# Nanobody mutations at an interface with ribosomal protein L7Ae

The target was archaeal 50S ribosomal protein L7Ae, known for binding kink-turn motifs in RNA. The binder was a 124-residue nanobody, numbered sequentially along its chain. All structures and binding outcomes reported here were computed, and none was measured.

Target sequence: MEVNMDLNADIPKEVVSKAYEAAAVASKTGKIKKGINEVTKAIERGVAKLVLVAKDVNPKEIVMHLPALCDEKDIILVPVPTKEELASNVGLNIPTSAVAIIQEGDSKQLIKEITAKLKK

Starting nanobody: QVQLQESGGGLVQAGGSLRLSCAASGRTSDIYAMGWFRQAPGKEREFVATVFLVFGTIVYADFVKGRFTLSRDNAKNMVYLQMNSLKPEDTAVYYCGAALLGVRVRRAGSYDYWGQGTQVTVSS

Predicted structure:
């Protein structure tokens, strides 16, 4: 049984928009990993530069390890609204639970801006 | 824009229990993590426990060793710290903190808002 007593956390739309743009740019000019297993491996190996995770993943247990793991590895995690939006921003036809940027390509400045907003 | 108020502190004998409460008000929808730190006289604030609100992931400091439990009440924007098997070394002012964005939730510097603190005193 899953007892959900979560407070609703919203990331500012500006940060979400920049994260989507960073993922889109990195998918074209750099390298990304898609899906929970590949994203988890990238975080554990220390090669992830930015992680996006969809808030509408069900069951939540599939992604619940990501915040603590990213915190341990000092990797920025951006929760994003839906699997469908995440997929469309990286050119996928099916809903995608998580994406990790592993080579920034042209997204380097966007990632720096996101990092500055989140690590203050 | 976020206000935090702690309650539940007090004097208790070793082995006893207390439940600390933290009420969040204001723009609470922006909170990414809420948690507890403690500060004994002459020491820096020490991480106790926090919850990542997006999925409900909870992390604890190693010294907790199952003695403390963090929980939430979504309806009231409340976070609780149930403290059992209290020891004299748990004596401190306990602070509730809220982080709006970011990582490093074990670091006090990552928290944007703090409550006033509530004193916990554990007598031998």
């Amino acid at each position: 049984m899953e007892v959900n007593m979560d407070l609703n956390a919203d990331i500012p739309k500006e940060v979400v928009s920049k994260a989507y743009e960073a993922a889109a740019v990195a998918s074209k000019t750099g390298k990304i990993k898609k899906g929970i297993n590949e994203v988890t491996k990238a975080i554990e190996r220390g090669v992830a530069k930015l992680v996006l995770v969809a808030k509408d993943v069900n069951p939540k247990e599939i992604v619940m390890h990501l915040p603590a793991l990213c915190d341990e590895k000092d990797i920025i995690l951006v929760p994003v609204p839906t699997k469908e939006e995440l997929a469309s921003n990286v050119g996928l036809n099916i809903p995608t639970s998580a994406v990790a940027i592993i080579q920034e390509g042209d997204s380097k400045q966007l990632i720096k801006e996101i990092t500055a907003k989140l690590k203050k | 824009q976020v206000q935090l108020q702690e309650s539940g502190g007090g004097l208790v004998q070793a082995g006893g229990s207390l439940r600390l409460s933290c009420a969040a008000s204001g723009r609470t929808s922006d909170i990414y993590a809420m948690g507890w730190f403690r500060q004994a006289p002459g020491k820096e604030r020490e991480f106790v426990a926090t919850v990542f609100l997006v999925f409900g992931t909870i992390v604890y400091a190693d010294f907790v060793k199952g003695r403390f439990t963090l929980s939430r009440d979504n309806a009231k924007n409340m976070v609780y710290l149930q403290m059992n098997s209290l020891k004299p070394e748990d004596t401190a002012v306990y602070y509730c903190g809220a982080a709006l964005l970011g990582v490093r939730v074990r670091r006090a510097g990552s928290y944007d808002y703090w409550g006033q603190g509530t004193q916990v005193t554990v007598s031998s």

The site combined a largely nonpolar surface, including target V53, V63, M64, P67 and P79, with the acidic D71 and D74 and the C-terminal L118 and K119. The nanobody's CDR2 covered the nonpolar surface, CDR3 met the acidic and C-terminal residues, and CDR1 reached target D10 and P79. Each step introduced one mutation into the parent, the best design up to that point.

## 1. V103L

Binder V103, in CDR3, packed against target I76 and K119. With leucine there, predicted affinity was essentially unchanged, and the parent was retained. L103 kept the I76 contact but lost K119, suggesting that either aliphatic side chain could serve.

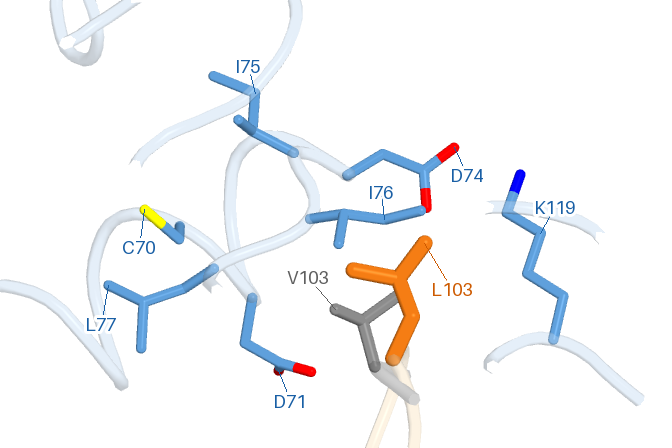
V103L near target I76 and K119, with the old side chain in gray, the new one in orange and target residues in blue. Dashes in these pictures mark polar contacts in a single prediction; the description keeps to bonds found in a majority of the models.

## 2. F55S

Binder F55, in CDR2, lay against target V53, K55, V63, M64 and P67. Predicted binding of F55S was far weaker than that of the parent, and the mutation was dropped. No reliable pose emerged. A small, polar serine probably could not cover the nonpolar surface that the ring had occupied.

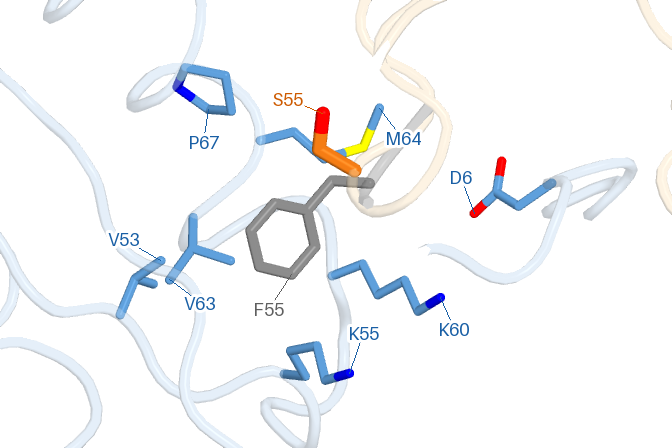
F55S laid onto the parent's pose, with target V53, K55, V63, M64 and P67.

## 3. S110K

Binder S110, in CDR3, had no stable contact with the target. For the S110K variant, predicted binding strength grew greatly, and it became the parent.

K110 also lacked a stable contact, but the pose shifted. Binder L101 gained packing on target P79, and binder V105 on target D71. Binder V103 left target I76, and the backbone of binder R104 lost its hydrogen bond to D71. The lysine may have acted through loop conformation or longer-range electrostatics, but the contacts did not establish a cause.

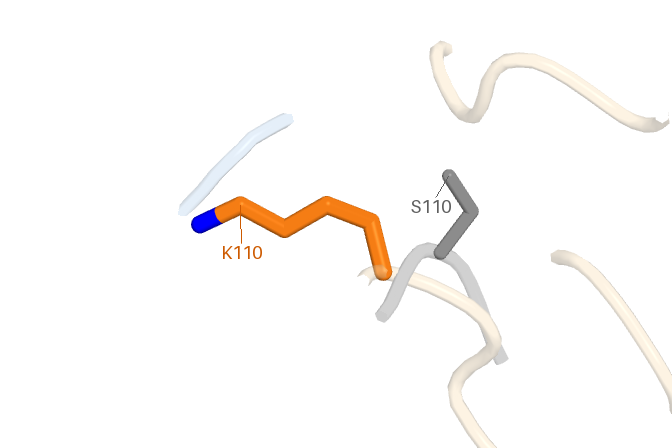
S110K, with no target residue close enough to be drawn.

## 4. F52Y

Binder F52, in CDR2, packed on target P67, A68 and D71. Adding a hydroxyl through F52Y sharply reduced predicted binding, so phenylalanine stayed.

Y52 kept those contacts and formed a hydrogen bond to D71, as did the backbone of binder R104, while binder L101 lost target P79. The cost of stripping water from the hydroxyl may have outweighed the new bond, although the contacts alone did not account for so large a loss.

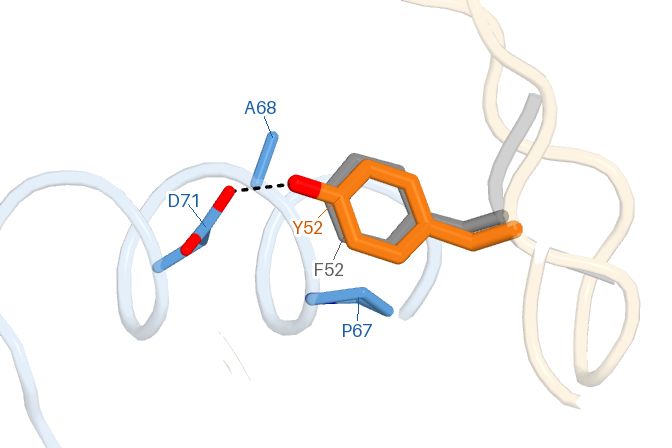
F52Y with target P67, A68 and D71.

## 5. Y32L

Binder Y32, in CDR1, only grazed target P67, L77 and P79. The modelled effect of Y32L was to reduce target engagement, and it was not kept.

L32 packed on target A9 in a shifted pose. Binder F55 gained target P79 and binder T57 gained P67 and A68, but F52 lost A68, F55 lost M64 and L101 lost P79. Despite its light contact, the tyrosine may have helped to position the neighboring loops.

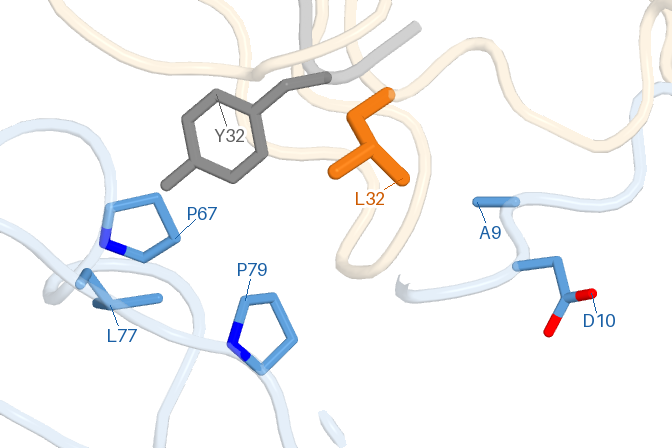
Y32L with target A9, P67, L77 and P79.

## 6. F55E

This step put glutamate in place of binder F55, the ring resting on target V53, K55, V63, M64 and P67. Benchmarked against the parent, the variant ranked far lower for predicted binding and was discarded. It could not be placed on the target with confidence. Burying a carboxylate among nonpolar groups was probably costly, even with target K55 nearby.

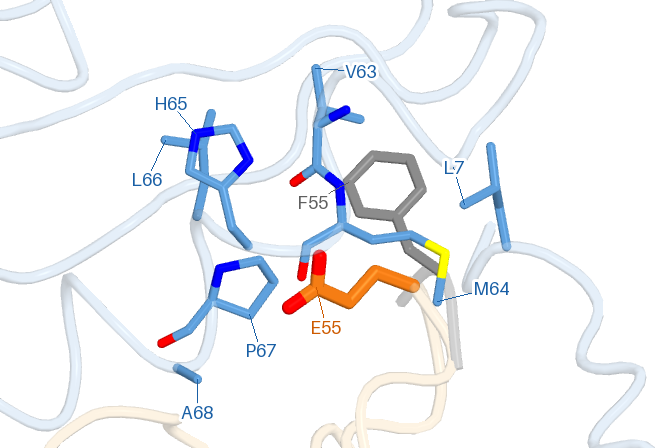
F55E laid onto the parent's pose, with target V63, M64, P67 and A68.

## 7. G102A

Binder G102, in CDR3, made marginal contact with target L118 and K119. Relative to the parent, G102A lowered predicted affinity, and glycine was retained.

A102 had no persistent target contact. Binder V103 regained target I76 and the R104 backbone regained target D71, while L101 lost target P79. The added methyl group may have restricted a backbone conformation that glycine allowed.

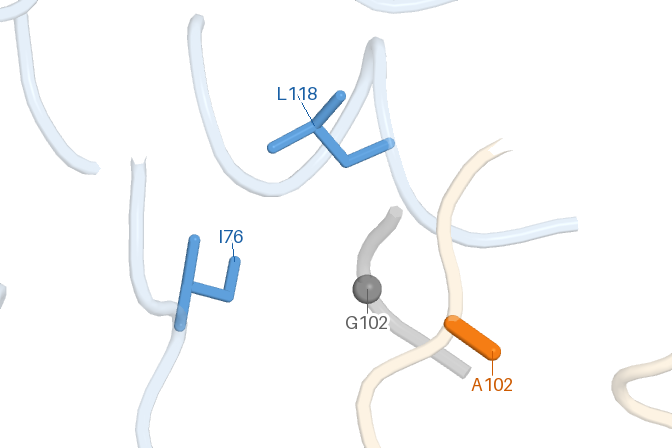
G102A with target I76 and L118.

## 8. G56L

Binder G56, next to F55 in CDR2, lightly touched target M64. The G56L variant was predicted to bind far more weakly than the parent and was set aside.

L56 packed on target L7 and binder V59 reached target A68, while binder L101 lost target P79. The extra nonpolar contact evidently did not compensate, perhaps because the turn that presented F55 depended on glycine's flexibility or small size.

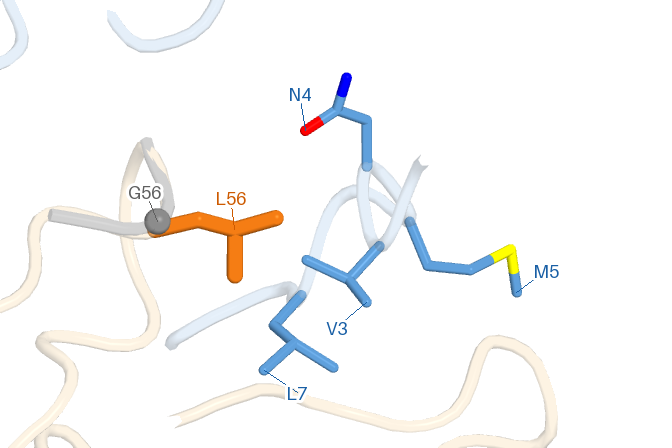
G56L with target M5 and L7.

## 9. F55I

Isoleucine, nonpolar and branched near the backbone, replaced binder F55 and its ring against target V53, K55, V63, M64 and P67. For this variant, computed binding strength shrank greatly, and the parent stood.

I55 kept M64 and P67 and added P79, but lost V53, K55 and V63. As the pose moved, binder T57, V59 and L101 gained target P67, A68 and P12, respectively, while L101 lost P79 and V105 lost its packing on D71. Hydrophobicity alone appeared insufficient at position 55.

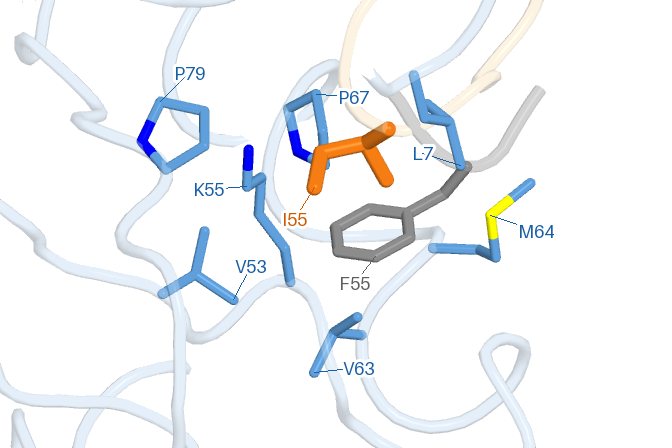
F55I with target V53, K55, V63, M64, P67 and P79.

## 10. F55L

Leucine, which branches one carbon farther out, was next substituted for binder F55 in the same cluster of target residues. The mutation greatly reduced predicted binding and was not carried forward.

L55 retained only target V63 and P67. In the altered pose, binder V54 met target A9, T57 met P67 and the R104 backbone bonded to D71, while L101 lost P79. Like isoleucine, leucine probably lacked the reach and flat face needed to span the patch.

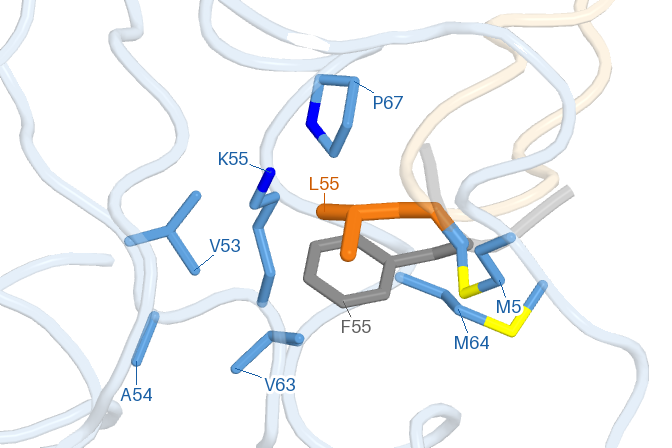
F55L with target V53, K55, V63, M64 and P67.

## 11. L101F

Binder L101, in CDR3, packed on target V78, P79 and L118. With L101F, modelled target engagement was reduced, and leucine was kept.

F101 held L118 but exchanged V78 and P79 for I11. The pose shifted, adding packing of binder V103 on target D74 and a backbone hydrogen bond from binder R104 to target D71. The larger, rigid ring may have fitted this spot less well than leucine.

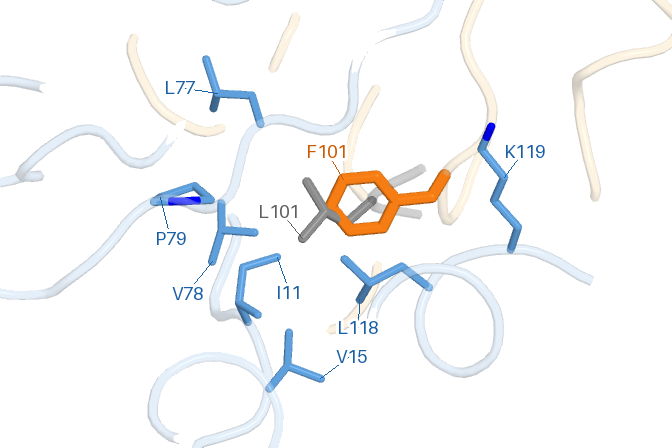
L101F with target I11, V78, P79 and L118.

## 12. F55V

Valine offered a compact nonpolar replacement for binder F55 against target V53, K55, V63, M64 and P67. Compared with the parent, F55V ranked far lower for predicted binding and was dropped. Its pose remained uncertain. The result was consistent with the other substitutions here, none of which supplied a broad aromatic surface.

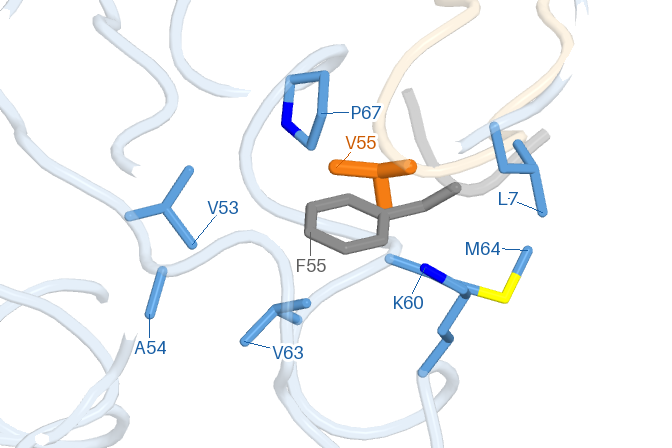
F55V laid onto the parent's pose, with target V53, V63, M64 and P67.

## 13. R104Y

Binder R104, in CDR3, formed a hydrogen bond to the backbone of target D71 and packed on target D74. Mutation to tyrosine lowered predicted affinity by a wide margin, leaving the parent in place. No dependable pose was obtained, so the cause was unclear. A bulky, rigid ring may have been difficult to accommodate where the loop approached D71.

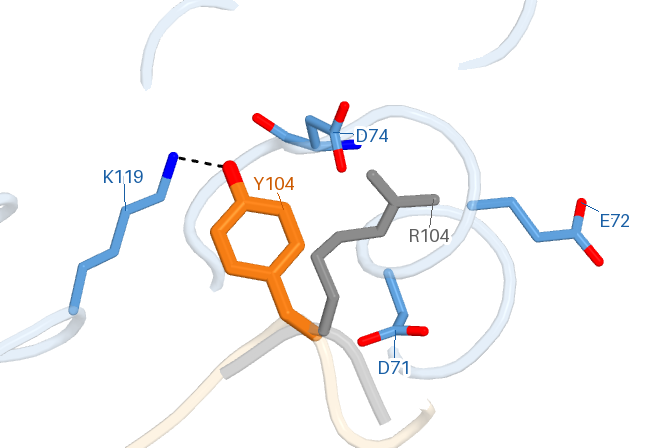
R104Y with target D71, E72 and D74.

## 14. V105N

Binder V105, also in CDR3, packed on target D71 and hydrogen-bonded to it through its own backbone. Predicted binding of V105N was far weaker than that of the parent, and valine was retained. The variant had no well-defined pose. Asparagine could in principle make the same backbone bond, so the loss may have reflected valine's nonpolar packing or its preference for an extended backbone.

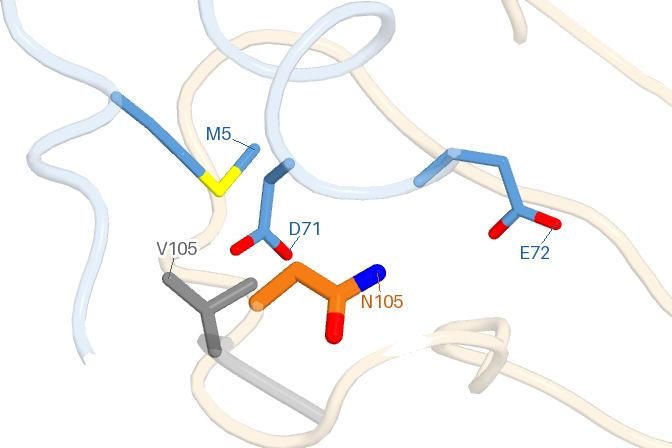
V105N with target M5, D71 and E72.

## 15. R104G

This mutation removed the side chain of binder R104, which had contacted target D74 and the backbone of target D71. For the R104G variant, predicted binding strength grew, and it became the parent.

G104 hydrogen-bonded to D71 through its backbone. Binder V103 gained packing on target D74, I75 and I76, while L101 lost target P79. That last contact had also vanished in several weaker variants, so it did not track the outcomes by itself. Together with R104Y, the result suggested that position 104 benefited more from room and flexibility than from charge or bulk.

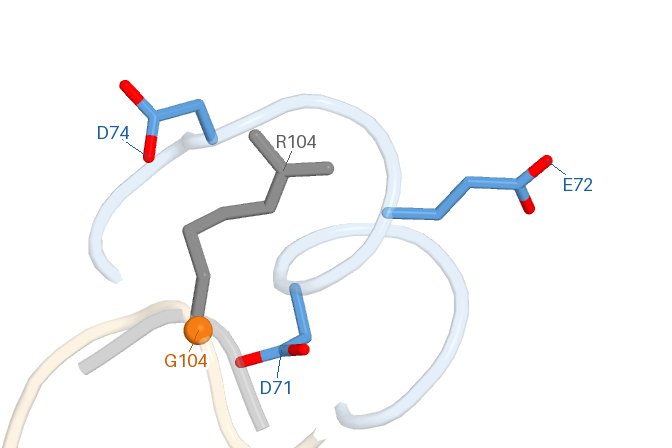
R104G with target D71, E72 and D74.

## 16. Y111H

Binder Y111, in CDR3, brushed the target's terminal K120. The Y111H mutation left predicted binding about where it was and was not adopted.

H111 made no lasting contact. Binder R106 gained a salt bridge with target D71, while binder K110 lost a backbone hydrogen bond to K120 that was present in the parent. These changes may have offset each other at a peripheral position.

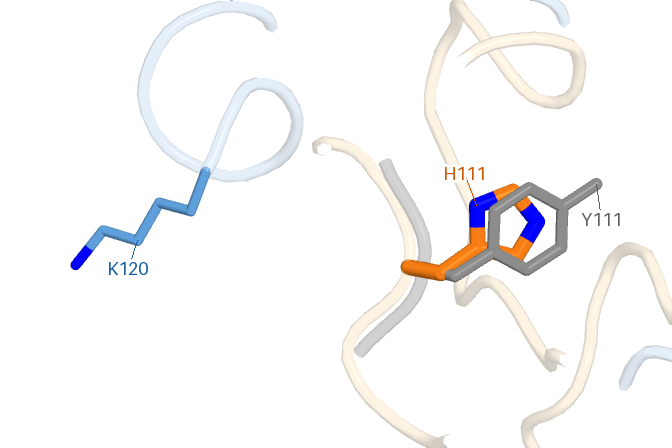
Y111H with target K120.

## 17. A99M

Binder A99, at the base of CDR3, had no stable target contact. With A99M, modelled target engagement improved, and the variant replaced the parent.

M99 likewise made no stable contact. Binder K110 gained a hydrogen bond to the backbone of target K119, and binder V103 lost target I75. Methionine may have supported the loop through packing within the nanobody, but the contacts left this unconfirmed.

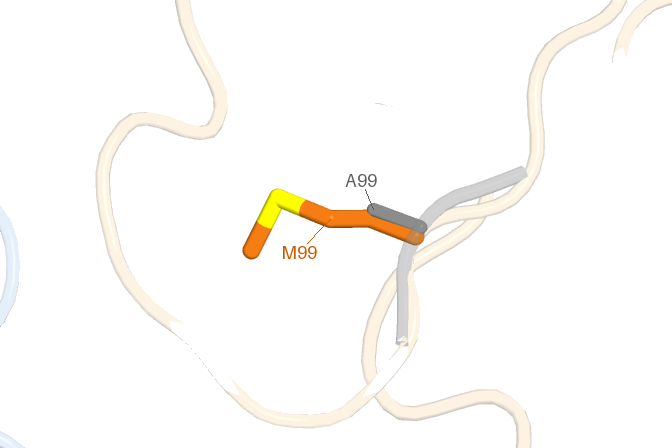
A99M, with no target residue close enough to be drawn.

## The best design

The best design carried A99M, R104G and S110K. It had a confidently modelled interface and was predicted to bind far better than the starting nanobody.

Final nanobody: QVQLQESGGGLVQAGGSLRLSCAASGRTSDIYAMGWFRQAPGKEREFVATVFLVFGTIVYADFVKGRFTLSRDNAKNMVYLQMNSLKPEDTAVYYCGAMLLGVGVRRAGKYDYWGQGTQVTVSS

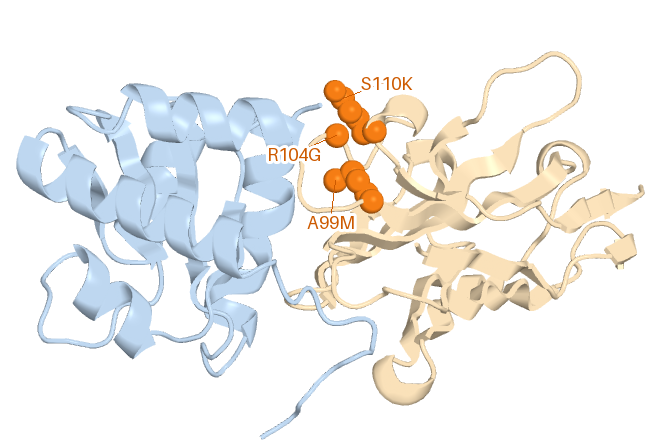
The final complex, with the target in pale blue, the binder in pale orange and the side chains that differ from the start as orange spheres.

## What the predictions favored

In CDR2, the predictions favored phenylalanine at binder position 55, spanning target V53, K55, K60, V63, M64 and P67, and at position 52, against target P67, A68 and D71. Glycine was preferred at 56. In CDR1, tyrosine at 32, beside target P79, was preferred to leucine. The final model also held hydrogen bonds from binder S29 and T57 to the backbones of target D10 and M64, although neither position was varied.

In CDR3, they favored leucine at binder position 101 against target I11 and L118, an aliphatic residue at 103 near target I76, glycine at 102 and 104, and valine at 105. The backbones of 104 and 105 bonded to target D71, while binder R107 paired with target D74. Methionine at 99 and lysine at 110 improved predicted binding, apparently indirectly at first, so positions outside the contact surface also mattered.

The changes to avoid were smaller, polar or charged residues at binder position 55, a hydroxyl on the ring at 52, rings at 101 or 104, a polar amide at 105, and added side chains at 56 or 102. A new hydrogen bond or nonpolar contact did not by itself signal stronger predicted binding.